# Reading the interface between a minibinder and Cas2

The starting design was a 93-residue minibinder that laid a helix across the β-sheet of the bacterial CRISPR-associated endoribonuclease Cas2 and paired a strand with the sheet's edge.

Target sequence: MLLVSYDISNNKLRTQFAKFLKKYGYRLQYSVFEIKNSDRIIENITTEIEEYYGDKFEQTDSVIIFILSKTCEKIKFGYAKNSDEDLIII

Starting design: MKKTEIATLNFDDDDEDLSAASIDALADAINKLSGFPADKARRLLESASAILARNIPEGFFIFAPGYSKRPLRGRVVEVDADTGTATYEIELQ

Folding the sequences together gives this model.
Amino acid sequence: MLLVSYDISNNKLRTQFAKFLKKYGYRLQYSVFEIKNSDRIIENITTEIEEYYGDKFEQTDSVIIFILSKTCEKIKFGYAKNSDEDLIII
Amino acid sequence: MKKTEIATLNFDDDDEDLSAASIDALADAINKLSGFPADKARRLLESASAILARNIPEGFFIFAPGYSKRPLRGRVVEVDADTGTATYEIELQ
Repeated sequence: MLLVSYDISNNKLRTQFAKFLKKYGYRLQYSVFEIKNSDRIIENITTEIEEYYGDKFEQTDSVIIFILSKTCEKIKFGYAKNSDEDLIII
Repeated sequence: MKKTEIATLNFDDDDEDLSAASIDALADAINKLSGFPADKARRLLESASAILARNIPEGFFIFAPGYSKRPLRGRVVEVDADTGTATYEIELQ
């Protein structure tokens, strides 16, 4: 799963960015999206931000993309080999 | 010369959200690397806090074009199960 959080001041630009993200995933809440963890999707999003949106952002506008598990399963701390919990290695 | 910072986030608590200390650590690292205002970085991170509290990120990208032409890139470099923490190296170049 990718988690995208953004703060974009201009209303039209913010709406445009949200429509762009909807091609790849789903809104979880205001200005936060869940997106499939794929190298191709990551490249598409980062390229679009750097080449198109970056020139249009206001001074303090920002986007953060967190890279979570590719399988969308919880990753426990490596201590799980000595516990009752299952460790999912992906 | 490339710039790097270290941020350690605590995931070992019963709270529904990341701790304020964890959010501050990452926000301060972003500020030190790029100059991006720490209070705005905290707000951006707070929006994602509940999901992050349940999932340890492998890495992240931070785009702040008004402060840096290139994104900041974070990657996990250590996970400590005894303390419930993950340490990230964050680089500007």

The binder's second helix set Leu44, Leu45, Ile51 and Leu52 against a surface including target Leu3, Ser5, Ile64 and Phe66. Its second strand, residues 58 to 63, formed backbone hydrogen bonds with target Val63, Ile65 and Ile67, while its loops met target Gln59 and Thr60. All structures and binding changes here were computed, and only experiments could confirm them.

## Round 1: Leu44→Asn and Gly66→Glu

Binder Leu44 rested on target Ser5, Tyr6 and Ile64, and the binder's Gly66 backbone hydrogen-bonded to target Gln59. With both replaced, computed binding fell sharply. Asn44 found a hydrogen bond to target Ser62, and Glu66 reached target Phe57 and Val63, but binder Tyr67 left target Gln59 and Thr60. Disturbing that loop may have outweighed the gains.

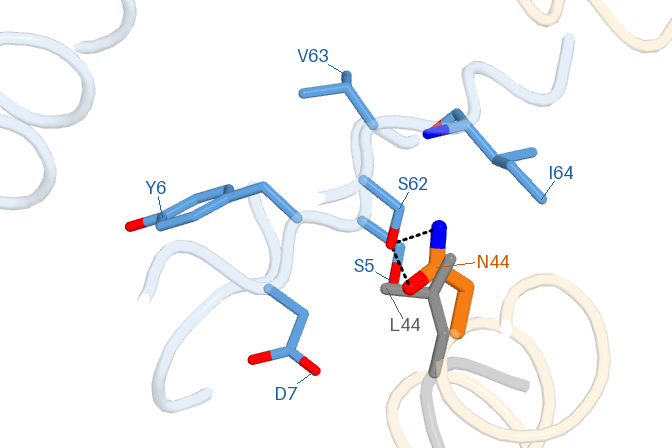
Leu44→Asn near target Ser5, Ser62 and Ile64, with the old side chain gray, the new one orange and target residues blue. Here and below, any dashes link polar atoms that lie close in one sampled model; the text goes by what most predictions agree on, which may be fewer bonds.

## Round 2: Lys40→Arg and Phe61→Ile

On the binder's helix, Lys40 touched target Thr60; on its strand, Phe61 leaned on target Ile67. The variant was predicted to bind more tightly and became the running best. Arg40 formed a salt bridge with target Asp7 and a hydrogen bond to target Thr60, while Ile61 kept only the backbone pairing. Arginine's broad, charged tip plausibly explained the gain, though neither mutation was tested alone.

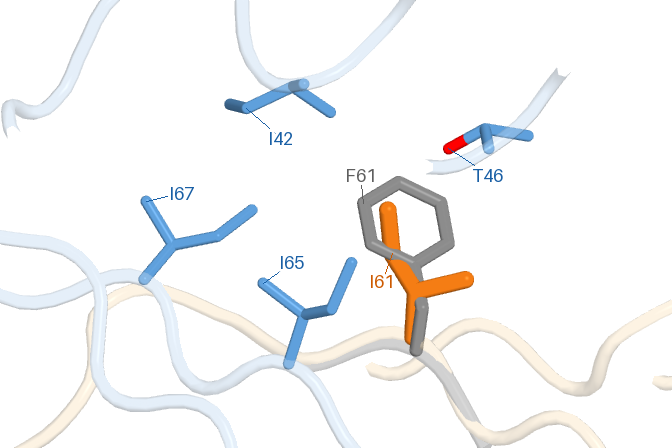
Phe61→Ile beside target Ile42, Thr46, Ile65 and Ile67.

## Round 3: Ala48→Trp, Pro57→Met, Phe60→Val and Ile62→Arg

Binder Ala48 grazed target Leu3, Ser5 and Phe66, while binder Pro57, Phe60 and Ile62 together covered target Ile64, Phe66 and Leu68. Predicted binding dropped steeply, and the model could not place the binder reliably. Crowding by tryptophan or a charge against the hydrophobic sheet could have been responsible.

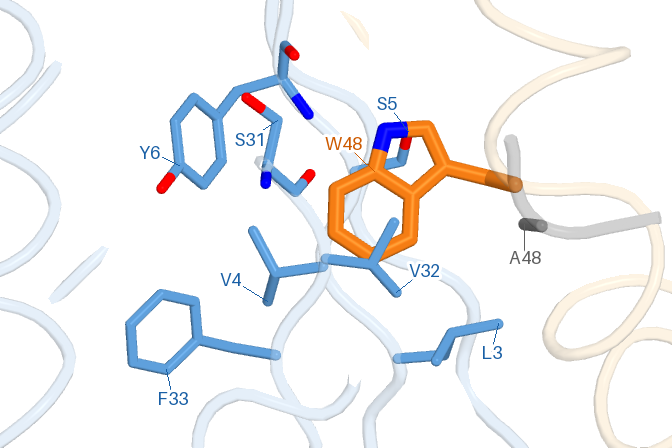
Ala48→Trp overlaid on the earlier pose, near target Leu3, Ser5 and Val32.

## Round 4: Arg40→Asp, Arg54→Gln, Ile61→Val and Ile62→Lys

In the binder, Arg40 bridged to target Asp7, Arg54 skimmed target Glu73 to Ile75, Ile61 paired with target Ile65, and Ile62 lay on target Ile64. This combination was predicted to bind far more weakly, with no dependable arrangement of the complex. Asp40 might have repelled target Asp7, and Lys62 again put charge at a hydrophobic contact.

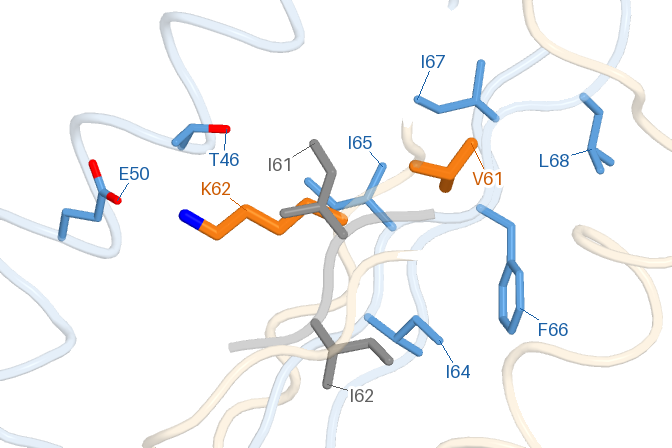
Ile61→Val and Ile62→Lys overlaid on the earlier pose, along target Ile64 to Leu68.

## Round 5: Leu44→Phe, Arg54→Tyr, Glu58→Tyr and Val79→Ile

Binder Leu44 sat over target Ser5, Tyr6 and Ile64, and Glu58 paired with target Ile67. Further out, Arg54 brushed target Glu73 to Ile75, and Val79 met target Phe77 and Leu87. Computed binding went far down. Phe44 and Tyr58 added contacts, but the binder shifted and its Arg40 lost the salt bridge, suggesting that the added bulk fitted poorly.

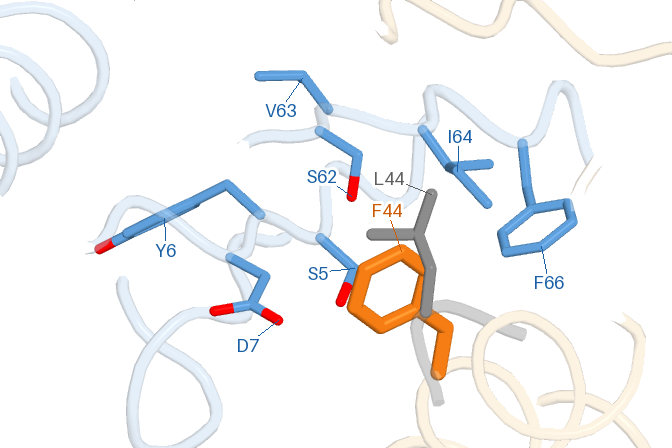
Leu44→Phe among target Ser5, Tyr6, Asp7 and Ile64.

## Round 6: Leu44→Asn and Gly66→Glu

This pair returned, now alongside Arg40 and Ile61, replacing the leucine over target Ser5 and Ile64 and the glycine bonded to target Gln59. Predicted binding was again much weaker. Asn44 hydrogen-bonded to target Ser62, but Glu66 had no lasting partner. The binder moved, lifting its Leu52 off target Leu3 and its Pro57 off target Phe66, probably a costly loss of hydrophobic packing.

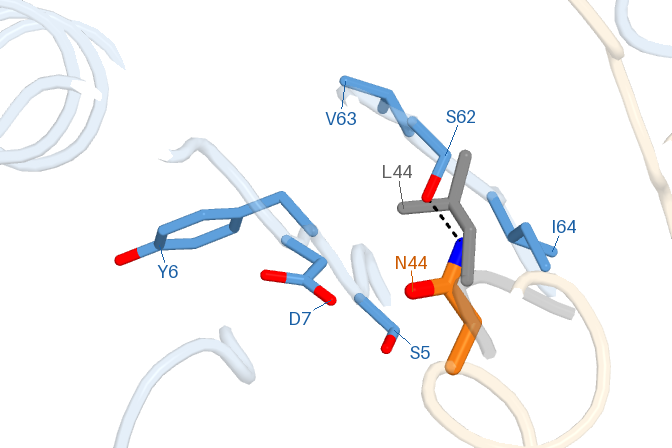
Leu44→Asn with target Ser5, Tyr6, Ser62 and Ile64.

## Round 7: Asp13→Gln and Pro57→Met

In the binder's loops, Asp13 just reached target Phe77, and Pro57 nestled against target Phe66 and Leu68. The mutations brought a large fall in computed binding. Neither new residue held a contact, the binder shifted, and its Arg40 salt bridge broke. Proline's rigid ring may have helped position the start of the strand.

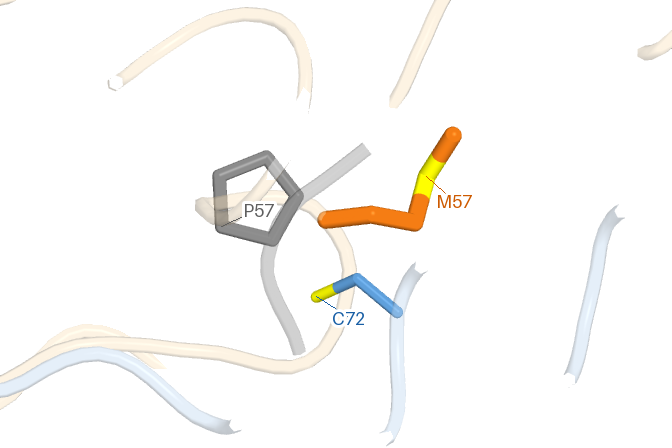
Pro57→Met near target Cys72, with the old binder overlaid on the new pose.

## Round 8: Leu44→Asn, Gly59→Leu, Phe60→Ile and Tyr67→His

Binder Leu44 and Phe60 both touched target Ile64, Gly59 paired with target Ile67, and Tyr67 rested on target Gln59 and Thr60. Predicted binding was essentially unchanged, so the running best stood. Asn44 now hydrogen-bonded to both backbone and side chain of target Ser5 and Ser62. Ile60 kept target Phe66 but lost Ile64, Leu59 lay against target Ile67, and His67 bonded to target Gln59. Gains and losses may have cancelled.

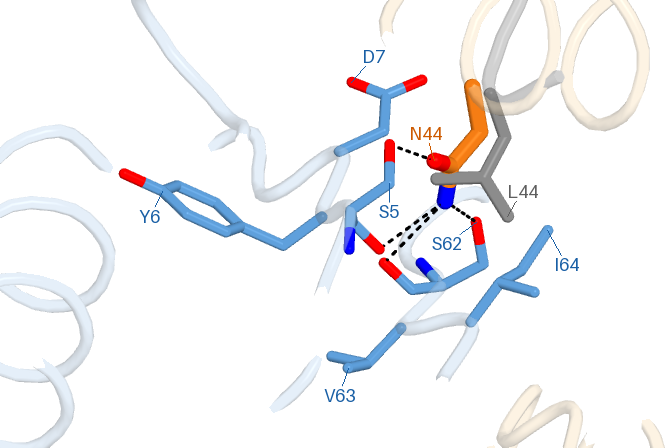
Leu44→Asn beside target Ser5, Asp7 and Ser62.

## Round 9: Asp13→Glu and Ala48→Leu

Binder Asp13 lightly touched target Phe77, as Ala48 did target Leu3, Ser5 and Phe66. Computed binding stayed about level, and neither mutation was kept. Glu13 made no steady contact. Leu48 settled against target Ser5, Val32 and Phe66, but binder Leu52 and Phe60 each gave up some packing, apparently an even trade.

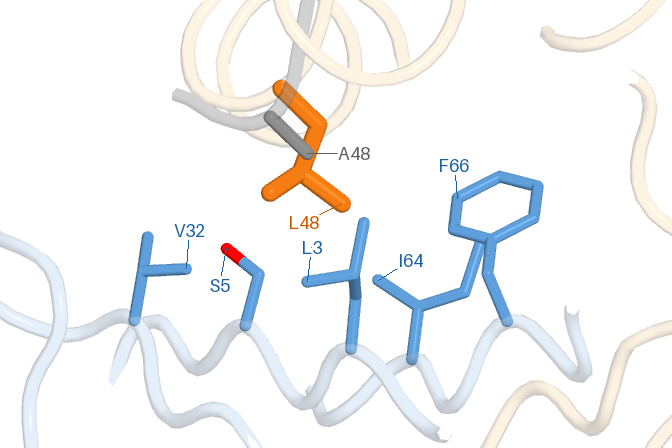
Ala48→Leu among target Leu3, Ser5, Val32 and Phe66.

## Round 10: Arg43→His, Ile56→Met, Phe60→Val and Ala81→Phe

Binder Arg43 formed its own salt bridge with target Asp7, Ile56 and Ala81 lay by target Phe77, and Phe60 covered target Ile64 and Phe66. The variant was predicted to bind much more weakly and had no trustworthy placement. Removing the charge and shrinking residue 60 were both plausible causes.

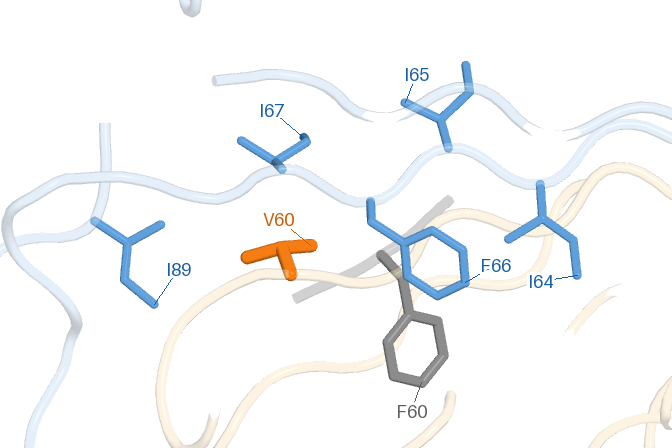
Phe60→Val next to target Ile64, Phe66 and Ile89.

## Round 11: Leu44→Asn, Ser47→Ala, Ala64→Leu and Gly66→Glu

Binder Leu44 lay on target Ser5, Tyr6 and Ile64, Ala64 grazed target Asp61, and the backbones of Ser47 and Gly66 bonded to target Gln29 and Gln59, respectively. Computed binding went up, and all four mutations entered the running best. Asn44 made its fuller network with target Ser5 and Ser62, and binder Arg40 added bonds to target Ser9 and the Thr60 backbone.

Only Ala47 and Leu64 distinguished this variant from round 6, so one or both made the difference. Since each only brushed the target, they may have acted indirectly, by letting the helix or loop settle.

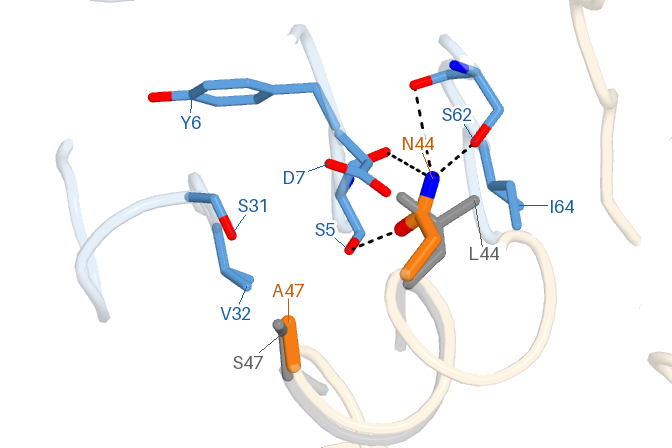
Leu44→Asn and Ser47→Ala near target Ser5, Ser31, Val32 and Ser62.

## Round 12: Phe36→Met, Leu45→Met, Gly59→Asn and Leu64→His

Binder Phe36 covered target Thr60 to Ser62, with Leu64 lightly touching nearby; Leu45 lay on target Ile64 and Phe66, and Gly59 paired with target Ile67. Predicted binding weakened greatly. Met36 lost its hold and Met45 kept only a glancing contact, while Asn59 stayed paired and His64 remained marginal. Binder Arg40 and Asn44 also lost hydrogen bonds, suggesting that the surrounding packing had supported them.

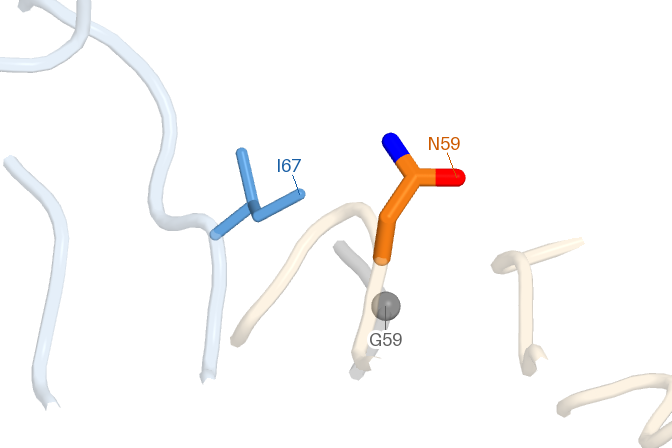
Gly59→Asn beside target Ile67.

## Round 13: Arg40→Gln, Ala48→Gln, Ile51→Thr and Ile61→Val

In the binder, Arg40 engaged target Asp7, Ser9 and Thr60, Ala48 skimmed the sheet, Ile51 met target Leu3 and Leu28, and Ile61 touched target Ile67. Computed binding went down heavily. Gln48 hydrogen-bonded to target Ser5 and Ser62, and Thr51 to target Gln29, but the salt bridge at position 40 and the packing at 51 and 61 disappeared. Gln48 may also have competed with binder Asn44 for the same serines.

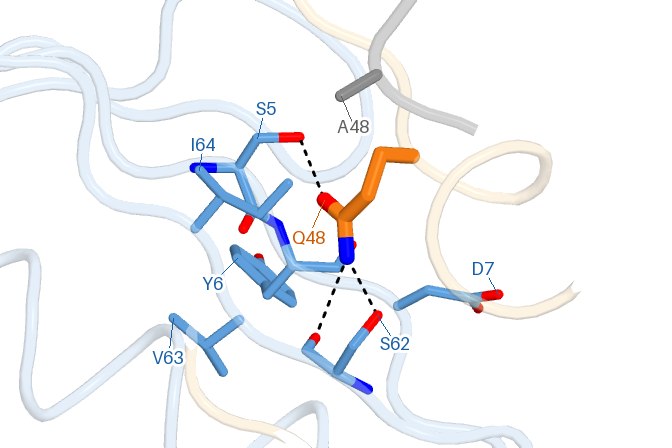
Ala48→Gln near target Ser5, Tyr6 and Ser62, with the old binder overlaid on the new pose.

## Round 14: Ile61→Tyr and Ser68→Thr

Binder Ile61 paired with target Ile65 and leaned on target Ile67, while Ser68 touched target Gly54. The variant was predicted to bind more weakly. Tyr61 extended to target Ile42, but Thr68 lost contact and binder Pro65 left target Glu58, Gln59 and Asp61. The loop's rearrangement may have cost more than the ring gained.

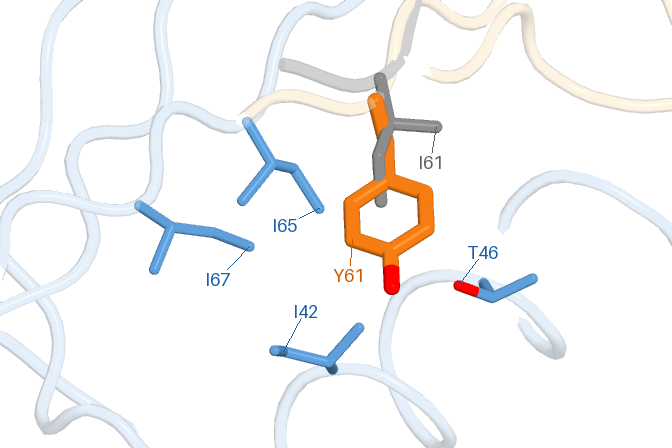
Ile61→Tyr among target Ile42, Ile65 and Ile67.

## Round 15: Ile51→Val, Ile61→Thr, Phe63→Met and Pro65→Arg

Binder Ile51 touched target Leu3 and Leu28, Ile61 and Phe63 paired with target Ile65 and Val63, and Pro65 lay on the target loop around Gln59. Predicted binding fell a long way. The strand slipped register, Thr61 now pairing with target Ile67 and Met63 with target Ile65, while Val51 reached target Met1 and Arg65 target Ile49. The original side chains probably helped align the strands.

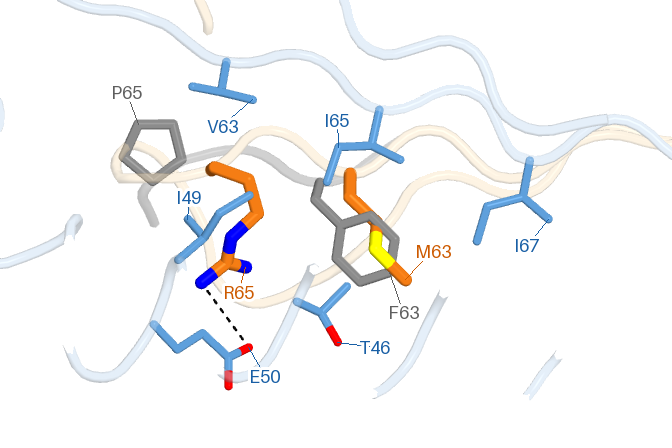
Phe63→Met and Pro65→Arg near target Thr46, Ile49 and Ile65, with the old binder overlaid on the new pose.

## Round 16: Ala50→Asp and Ile56→Pro

Binder Ala50 and Ile56 made faint contact with target Gln29 and Leu68, respectively. Computed binding hardly moved, leaving the running best in place. Asp50 hydrogen-bonded to target Gln29, and Pro56 met target Ile75 and Lys76. These contacts were perhaps too peripheral to matter.

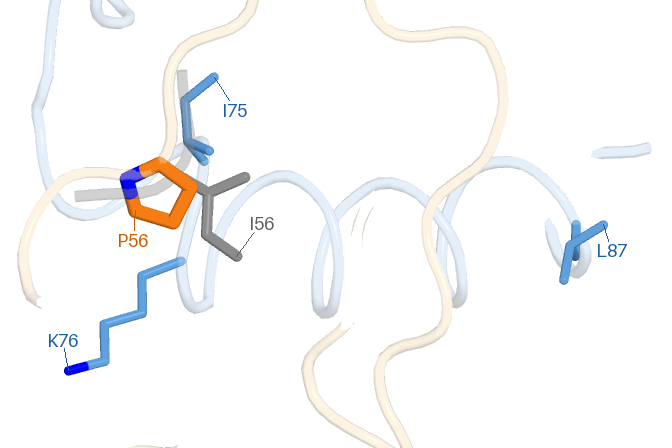
Ile56→Pro with target Ile75, Lys76 and Leu87.

## Round 17: Ala47→Glu and Ser68→Met

Binder Ala47 sat lightly by target Ser5, Gln29, Ser31 and Val32, and Ser68 rested on target Gly54. The pair was predicted to bind far more weakly. Glu47 found no firm partner, Met68 added target Ile49 and Phe57, and binder Lys69 lost its bond to the target Glu50 backbone. The contacts did not readily explain so large a drop, though an unpaired charge may have contributed.

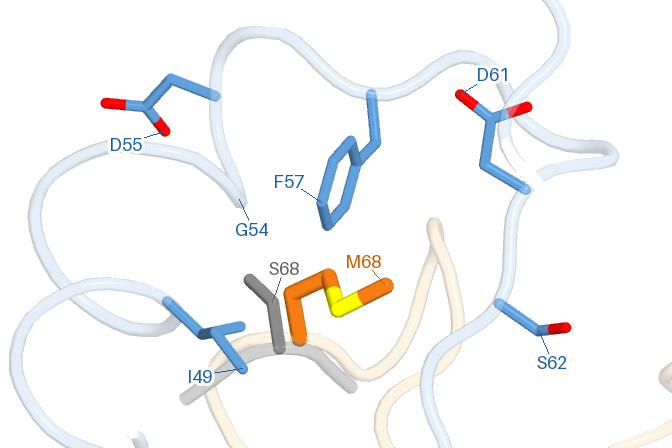
Ser68→Met near target Ile49, Gly54 and Phe57.

## Round 18: Asp13→Pro and Phe60→Glu

Binder Asp13 had no stable target contact, whereas Phe60 lay against target Phe66. Computed binding dropped sharply, and the binder docked differently. Pro13 remained unengaged, and Glu60 only grazed target Ile67 to Ser69. A carboxylate likely suited the hydrophobic patch poorly, although the proline could also have disturbed the fold.

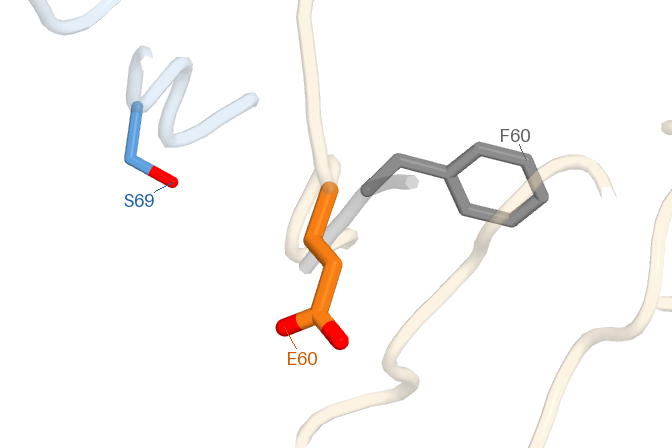
Phe60→Glu near target Ser69, with the old binder overlaid on the new pose.

## What the predictions favor against Cas2

The best design overall came from round 11 and carried Lys40→Arg, Leu44→Asn, Ser47→Ala, Phe61→Ile, Ala64→Leu and Gly66→Glu. It was predicted to bind more tightly than the start, with a confidently modelled interface.

Final design: MKKTEIATLNFDDDDEDLSAASIDALADAINKLSGFPADRARRNLEAASAILARNIPEGFIIFLPEYSKRPLRGRVVEVDADTGTATYEIELQ

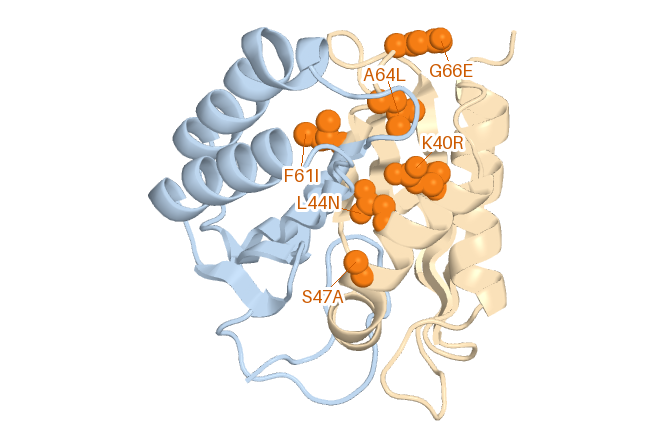
The final complex, with the target pale blue, the binder pale orange and side chains that differ from the start as orange spheres.

The predictions favored a binder strand paired with target Val63 to Ile67 and flanked by hydrophobic side chains. Binder Leu45, Ile51, Leu52, Pro57, Phe60 and Ile62 covered target Leu3, Ile64, Phe66 and Leu68, while binder Phe63 reached the target helix at Thr46 and Ile49.

Beside that patch, they favored a polar cluster: binder Arg40 and Arg43 at target Asp7, and binder Asn44 bridging target Ser5 and Ser62, with binder Phe36 and Pro65 against the adjoining loop. The asparagine depended on context, appearing in an improved design only alongside Ala47 and Leu64.

They disfavored variants with charge at binder positions 60 or 62, or without either arginine, Pro57 or Phe63, though these changes always came with others. Extra contacts were generally not worth pursuing when they displaced the strand or broke up the polar cluster.